# A nanobody against a PIN domain

The site on this PIN domain-containing protein, from the Patescibacteria group, poses a mixed chemical problem. Its helices and loops put acidic, basic and aliphatic side chains close together, so a binder has to cover nonpolar surface without stripping water from charges it cannot pair. All structures and binding effects described here come from prediction, with no laboratory measurement behind them.

Target sequence: MRIFVDSDVVVSSFLSQLGAAHFLLSITSIQIFISSLSKKGLETVIKRLGIGSDMLTTLIKNNLEVAILSESLSEIKESFKQYVLDENDAHILAGAKAAKANFLITYNVKDFKIEKIKQDLGILALTPGNFLQYLRSIE

Starting nanobody: QLQLVESGGGLVQAGGSMRLSCAASGSISNYISGWHRQAPGKQRELVAAIYTGNKLYDDSVKGRFTISRDNTKNTVYLQMNSLKVEDTAVYYCARFVDDDAPSKEYWGQGTQVTVSS

In silico complex, binder last:
């Protein structure tokens, strides 16, 4: 099972060690992805929040895989803007497709055109809590 | 472009309370919302942040300050209790995104908080 996590999930995991995001990123039986563009954005956000850069480095090394995006930002926006309300989020779908993800995990599900993503890409967008409920339902 | 307007600052005696508000011109649900402060001669530092229902506080304000938000009013609040003279600073509200490439950040104009002994 391959999941792509939005940066809001990664940030939330650092803000609460008792929450769904933190628990989700600790699961070792699934492949959990971020993109190379998401990694760059996270490095900036972690610095702004005063969170140690070693926390992100350790999380990536131990729990995450990085899907490399080689396209330019304008190419990504042109190809994926149809799946999002704000074209600046288009790289999230590019990352999910590059990772060959079955799921996109985000707290901001409303920012994505969920039915079009499902129909065109075969990707299901869920919150961390709803994804954990799904995992429990198939055990 | 997101615009941010702080209000609620002013003069307060040590031990007192004050509430800052930060109204945004648009939806704040996709943003990490935060309060920063800059004391005279110091660098701007994070005071508190709120994202996805989770809260982060600088150690110097834990137990005294509370961050909250109202998404229906696009407003973030900082409740400051048990104020100390060292809390004197210009307080800025900030919004930044975690998933834009490149990352974007928005800042308010700042509001002065002065705590007198």
């Amino acid at each position: 099972m391959r999941i792509f996590v939005d940066s809001d999930v990664v940030v939330s995991s650092f803000l609460s060690q008792l929450g769904a995001a933190h628990f989700l990123l600790s699961i070792t039986s699934i492949q959990i992805f971020i993109s190379s563009l998401s990694k760059k954005g996270l490095e900036t956000v972690i610095k702004r929040l005063g969170i140690g850069s070693d926390m992100l480095t350790t999380l990536i090394k131990n729990n995450l895989e990085v899907a490399i995006l080689s396209e330019s930002l304008s190419e990504i926006k042109e190809s994926f803007k149809q799946y999002v309300l704000d074209e600046n989020d288009a790289h999230i779908l590019a990352g999910a497709k590059a990772a060959k993800a079955n799921f996109l995990i985000t707290y901001n599900v409303k920012d994505f055109k969920i039915e079009k993503i499902k129909q065109d890409l075969g990707i299901l967008a869920l919150t961390p809590g709803n994804f954990l409920q799904y995992l429990r339902s198939i055990e | 472009q997101l615009q941010l307007v702080e209000s609620g600052g002013g003069l307060v005696q040590a031990g007192g309370s004050m509430r800052l508000s930060c109204a945004a011109s648009g939806s704040i649900s996709n943003y990490i919302s935060g309060w920063h402060r800059q004391a005279p001669g110091k660098q701007r530092e994070l005071v508190a942040a709120i994202y996805t229902g989770n809260k982060l506080y600088d150690d110097s304000v834990k137990g005294r300050f509370t961050i909250s938000r109202d998404n229906t009013k696009n407003t973030v609040y900082l409740q400051m209790n048990s104020l100390k003279v060292e809390d004197t600073a210009v307080y800025y509200c900030a919004r930044f995104v975690d998933d834009d490439a490149p990352s974007k950040e928005y800042w308010g104009q700042g509001t002065q908080v002065t705590v007198s002994s």

Numbering runs sequentially along each chain and follows no antibody scheme. Each candidate is made from the best design so far and compared with it.

## The rim of the site

The first candidate, T52V/A101S, is a poorer predicted binder than the start. In the starting design, T52 in CDR2 hydrogen-bonds to target S12 and rests against target Y107, while A101 in CDR3 touches target L37. Valine keeps threonine's shape without its hydroxyl, and serine makes a small nonpolar contact polar. Either could matter, but the candidate cannot be placed reliably on the target.

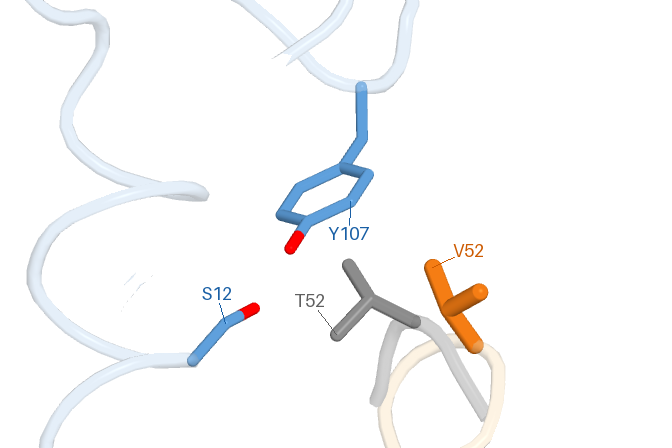
T52V laid onto the earlier pose near target S12 and Y107, with the old side chain gray, the new one orange and target residues blue. The close-ups each come from a single predicted structure, whose polar contacts are dashed; the text goes by what most predictions agree on, which may be fewer bonds.

S29Y/N30T, in CDR1, is predicted to weaken binding. Binder S29 and N30 only graze target N108, with N30 also brushing target D111. With so little to lose and no dependable model of the new complex, the contacts do not explain the result.

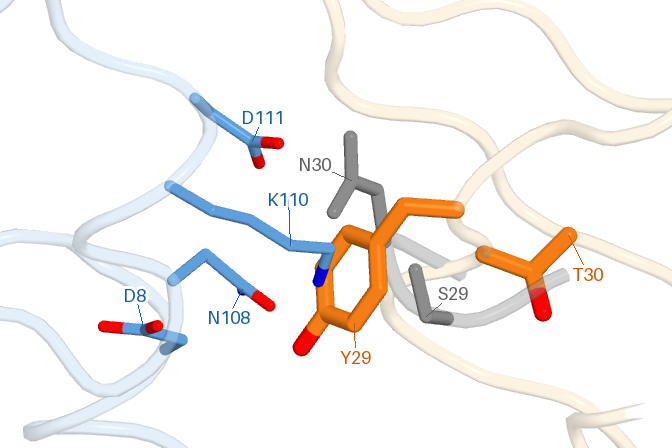
S29Y/N30T laid onto the earlier pose, near target N108, K110 and D111.

With A101P, the modelled interaction gets weaker. Binder A101 lies against target L37, and where the proline would sit is uncertain. Proline restricts the backbone and removes an amide hydrogen, which may not suit this part of CDR3.

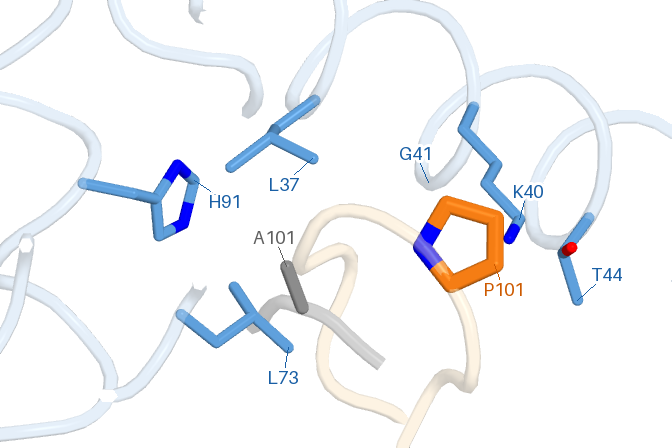
A101P laid onto the earlier pose, beside target L37, G41 and H91.

T52S/L56E is expected to hurt. Serine keeps the hydroxyl that could reach target S12 but lacks a methyl that may help against target Y107. Glutamate puts a charge where binder L56 meets the hydrocarbon of target L15. No clear binding geometry emerges, and the two effects cannot be separated.

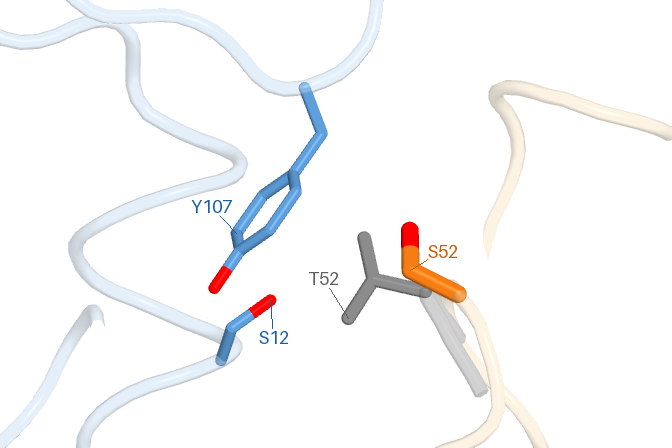
T52S laid onto the earlier pose, with target S12 and Y107.

## The helical face and the aspartate cluster

F96I gives a poorer predicted binder. Binder F96, early in CDR3, lies against target R48 and L49. The new complex is poorly defined, but this is a single replacement, so hydrophobicity alone seems insufficient: a broad, flat ring probably covers those side chains better than a branched one.

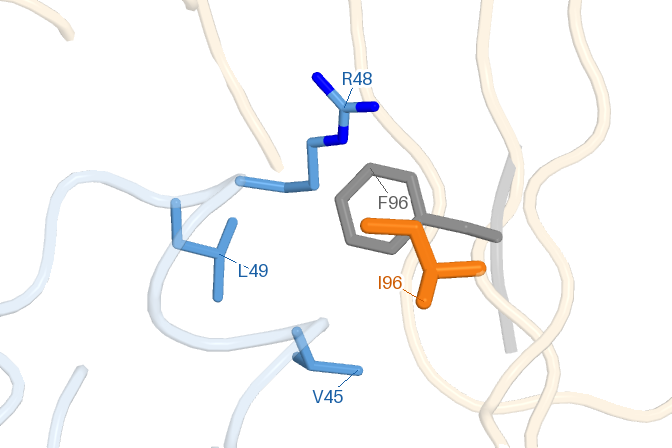
F96I with target V45, R48 and L49.

For D99E/E105D, the prediction is weaker binding. Binder D99 sits near the like charges of target D6 and D89, with a backbone hydrogen bond to target H91, and binder E105 forms a salt bridge with target R48. Lengthening the first acid presumably preserves the repulsion, while shortening the second may strain the bridge, though the new arrangement is too uncertain to check.

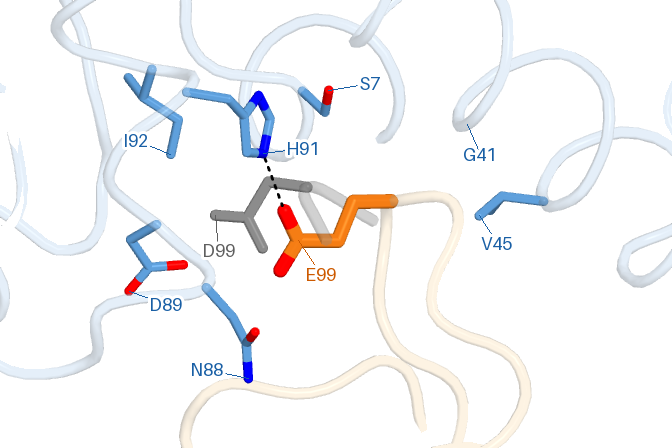
D99E among target S7, N88, D89, H91 and I92.

The modelled interaction weakens with V97F/D99L. Binder V97 only skims target V45, and leucine at 99 removes a charge beside the target's aspartates. That relief may be outweighed by bulk at either position, but the prediction does not settle on a pose.

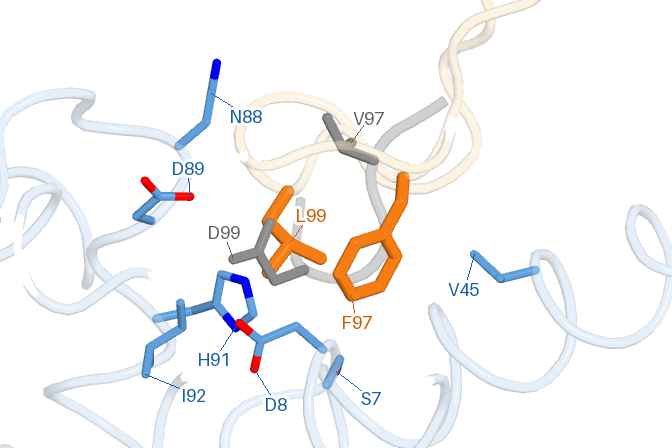
V97F/D99L laid onto the earlier pose, near target D8, V45, D89 and H91.

Y51M/F96Q is predicted to weaken binding. It removes the binder's Y51 ring from target D8 and V11, and its F96 ring from target R48 and L49. The new contacts are unclear, but flexible side chains plausibly cover these surfaces less well. The start remains the best design so far.

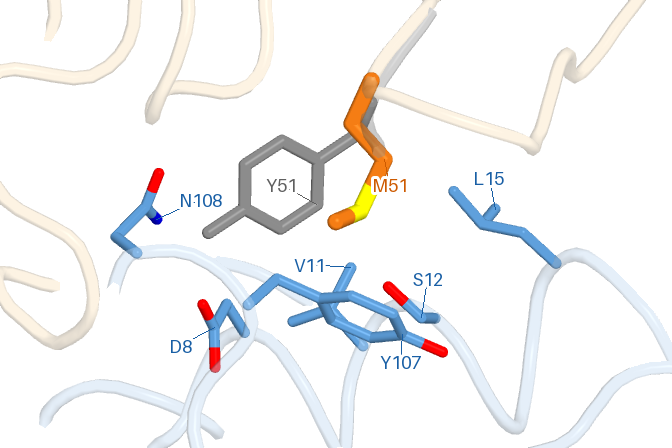
Y51M laid onto the earlier pose, near target D8, V11 and L15.

## CDR1 at the charged edge

S29K is expected to hurt. Binder S29 makes only glancing contact with target N108, and the lysine variant has no trustworthy placement. Repulsion from nearby target K110 is possible, but the contacts do not establish it.

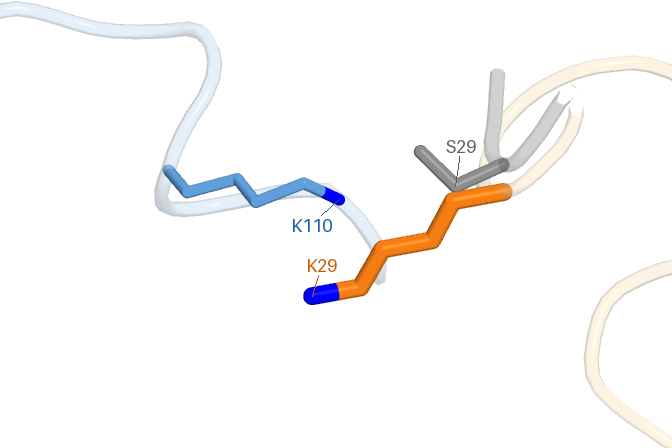
S29K laid onto the earlier pose, beside target K110.

N30K is expected to help, and it is carried forward. Where the asparagine hardly reached target N108 and D111, the lysine forms salt bridges with target D86 and D89. Its length and positive charge probably account for the gain. The interface also adjusts elsewhere: binder L56 meets target I51, binder D99 settles against target H91, and binder S103 hydrogen-bonds to target R48, while binder A101 leaves target L37.

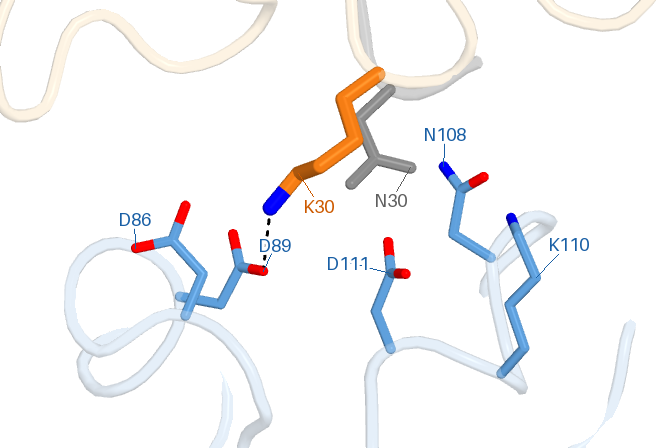
N30K with target D86, D89, N108 and D111.

## CDR3 and CDR2 across the centre

On the K30 background, V97F/D99I is a poorer predicted binder. Phenylalanine at 97 still only skims target V45. Isoleucine at 99 contacts target D6, H91 and I92, ending the repulsion with target D89 but giving up aspartate's hydrogen bond to H91. Binder L56 also loses target I51, and binder D98 its packing against target S7. These losses may outweigh the relief, but V97F accompanies both leucine and isoleucine at 99, so neither position can take the blame alone.

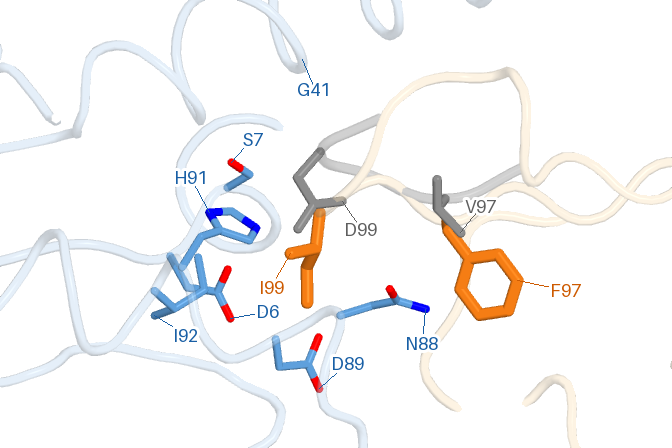
V97F/D99I near target D6, D89, H91 and I92.

With Y51F/S103E, the modelled interaction gets much weaker. Binder Y51, lying against target D8 and V11, loses its hydroxyl, and binder S103, hydrogen-bonded to target R48, becomes a longer acid. The hydroxyl may matter beside D8, or the glutamate may fit badly despite the nearby arginine. Without a credible pose, the size of the drop is unexplained.

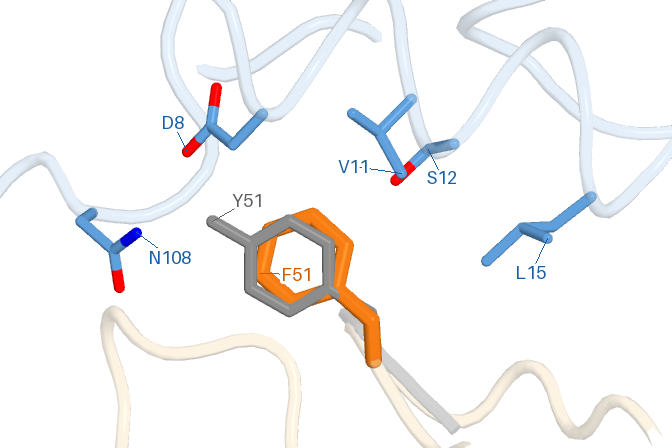
Y51F with target D8, V11, S12 and N108.

With D99T/D100Y, the modelled interaction gets much stronger, and both replacements are kept. Binder T99 fits against target D6 and D8 and has a backbone hydrogen bond to target H91, without aspartate's repulsion from target D89. Binder D100 had been lying against target G41 and T44, salt-bridged to R48. The tyrosine instead covers target D86, N88 and D89 and hydrogen-bonds to D86.

Nearby, binder Y51 trades its contact with target V11 for hydrogen bonds to target D8 and N108, binder D98 gains a backbone hydrogen bond to target S7, and binder K30 loses its bridge to target D86. Removing negative charge beside an acidic cluster while keeping polar groups is a plausible explanation, though neither replacement is tested alone.

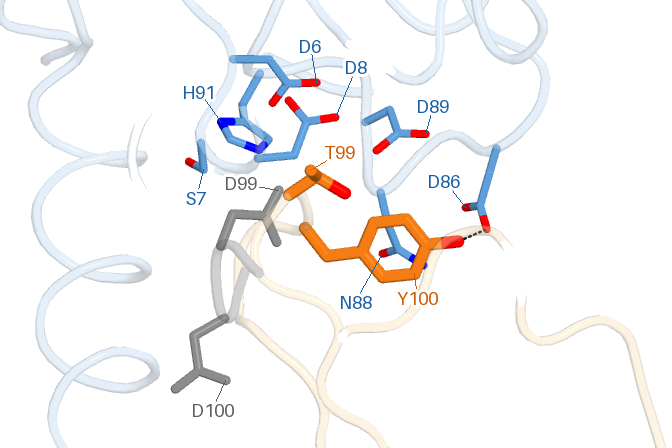
D99T/D100Y with target D6, D8, D86, N88, D89 and H91.

L56R/D98V is a better predicted binder and becomes the best design so far. Arginine keeps leucine's contacts with target L15 and I51 and adds hydrogen bonds to the backbone of target L49 and G50. Valine gives up aspartate's hydrogen bond to the backbone of target D8, but keeps target S7, V11 and V45 and reaches L42. Binder F96 also picks up target V45. The largely nonpolar pocket probably suits valine better than a carboxylate, but the gain belongs to the pair.

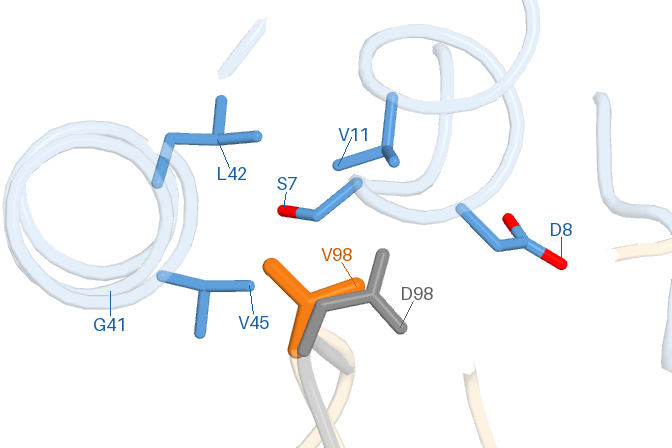
D98V among target S7, V11, L42 and V45.

## Along the acidic surface

K30P/Y51I is predicted to weaken binding. Binder K30, now bridging to target D89 and D111, gives way to a proline that merely rests on target N108. Isoleucine at 51 contacts target V11 and L15 but cannot supply tyrosine's hydrogen bond to target D8. The new packing apparently does not repay the loss of partners for these carboxylates.

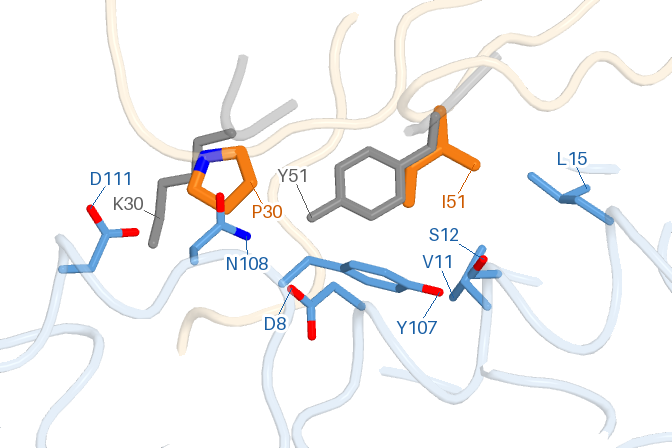
K30P/Y51I with target D8, V11, L15, N108 and D111.

K30H/I32F makes a poorer predicted binder. Histidine, shorter than lysine and mostly neutral, touches target N108 and forms no salt bridge. Binder position 32 moves from target V11 and L49 to target D8, V11 and L15. In CDR3, V98 exchanges target L42 for D8, F96 loses target V45, and T99 gains a hydrogen bond to target D89. Both the lost charge and the disturbed packing could contribute.

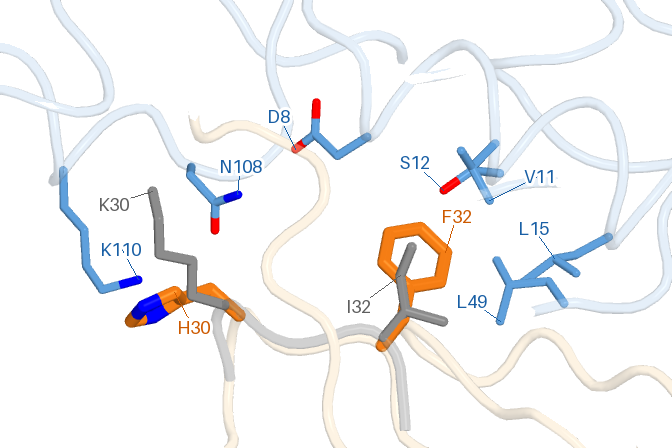
K30H/I32F with target D8, V11, L15, L49 and N108.

S29F/Y100F leaves predicted binding essentially unchanged and is not carried forward. Binder position 29 stays peripheral, brushing target Y107 and N108 instead of K110. F100 still covers target D86, N88 and D89 without the hydrogen bond to D86. This suggests that the ring matters more than its hydroxyl, unless the replacements offset each other.

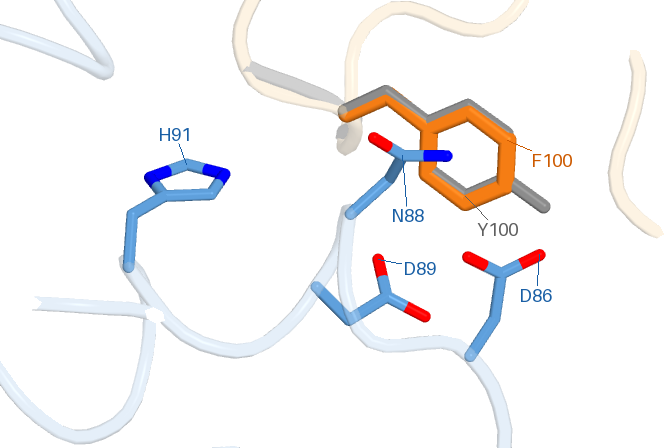
Y100F with target D86, N88, D89 and H91.

## The whole interface

The best design overall carries N30K/L56R/D98V/D99T/D100Y and is a far better predicted binder than the start, with a confidently modelled interface.

Final sequence: QLQLVESGGGLVQAGGSMRLSCAASGSISKYISGWHRQAPGKQRELVAAIYTGNKRYDDSVKGRFTISRDNTKNTVYLQMNSLKVEDTAVYYCARFVVTYAPSKEYWGQGTQVTVSS

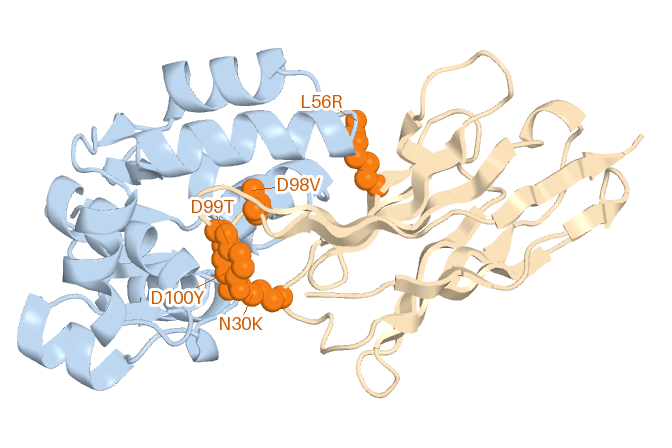
The final complex, with the target pale blue, the binder pale orange and side chains that differ from the start as orange spheres.

Against the target's acidic surface, the predictions favor a long cation at binder position 30 for target D89 and D111, a tyrosine at 51 for target D8, a small neutral polar residue at 99, and an aromatic ring at 100 over target D86, N88 and D89. On the helical face, they favor aliphatic side chains at binder 32 and 98, phenylalanine at 96, and an arginine at 56 that both packs and reaches the target backbone. Binder T52 against target Y107, and binder E105 paired with target R48, complete the edges.

The predictions argue against acids at binder 98 to 100, proline at 101, lysine at 29, and loss of the ring at 96. They also disfavor phenylalanine at 97 combined with a large aliphatic residue at 99. Most of these preferences rest on paired replacements, and those best isolated are for lysine over asparagine at 30, phenylalanine over isoleucine at 96, alanine over proline at 101, and serine over lysine at 29.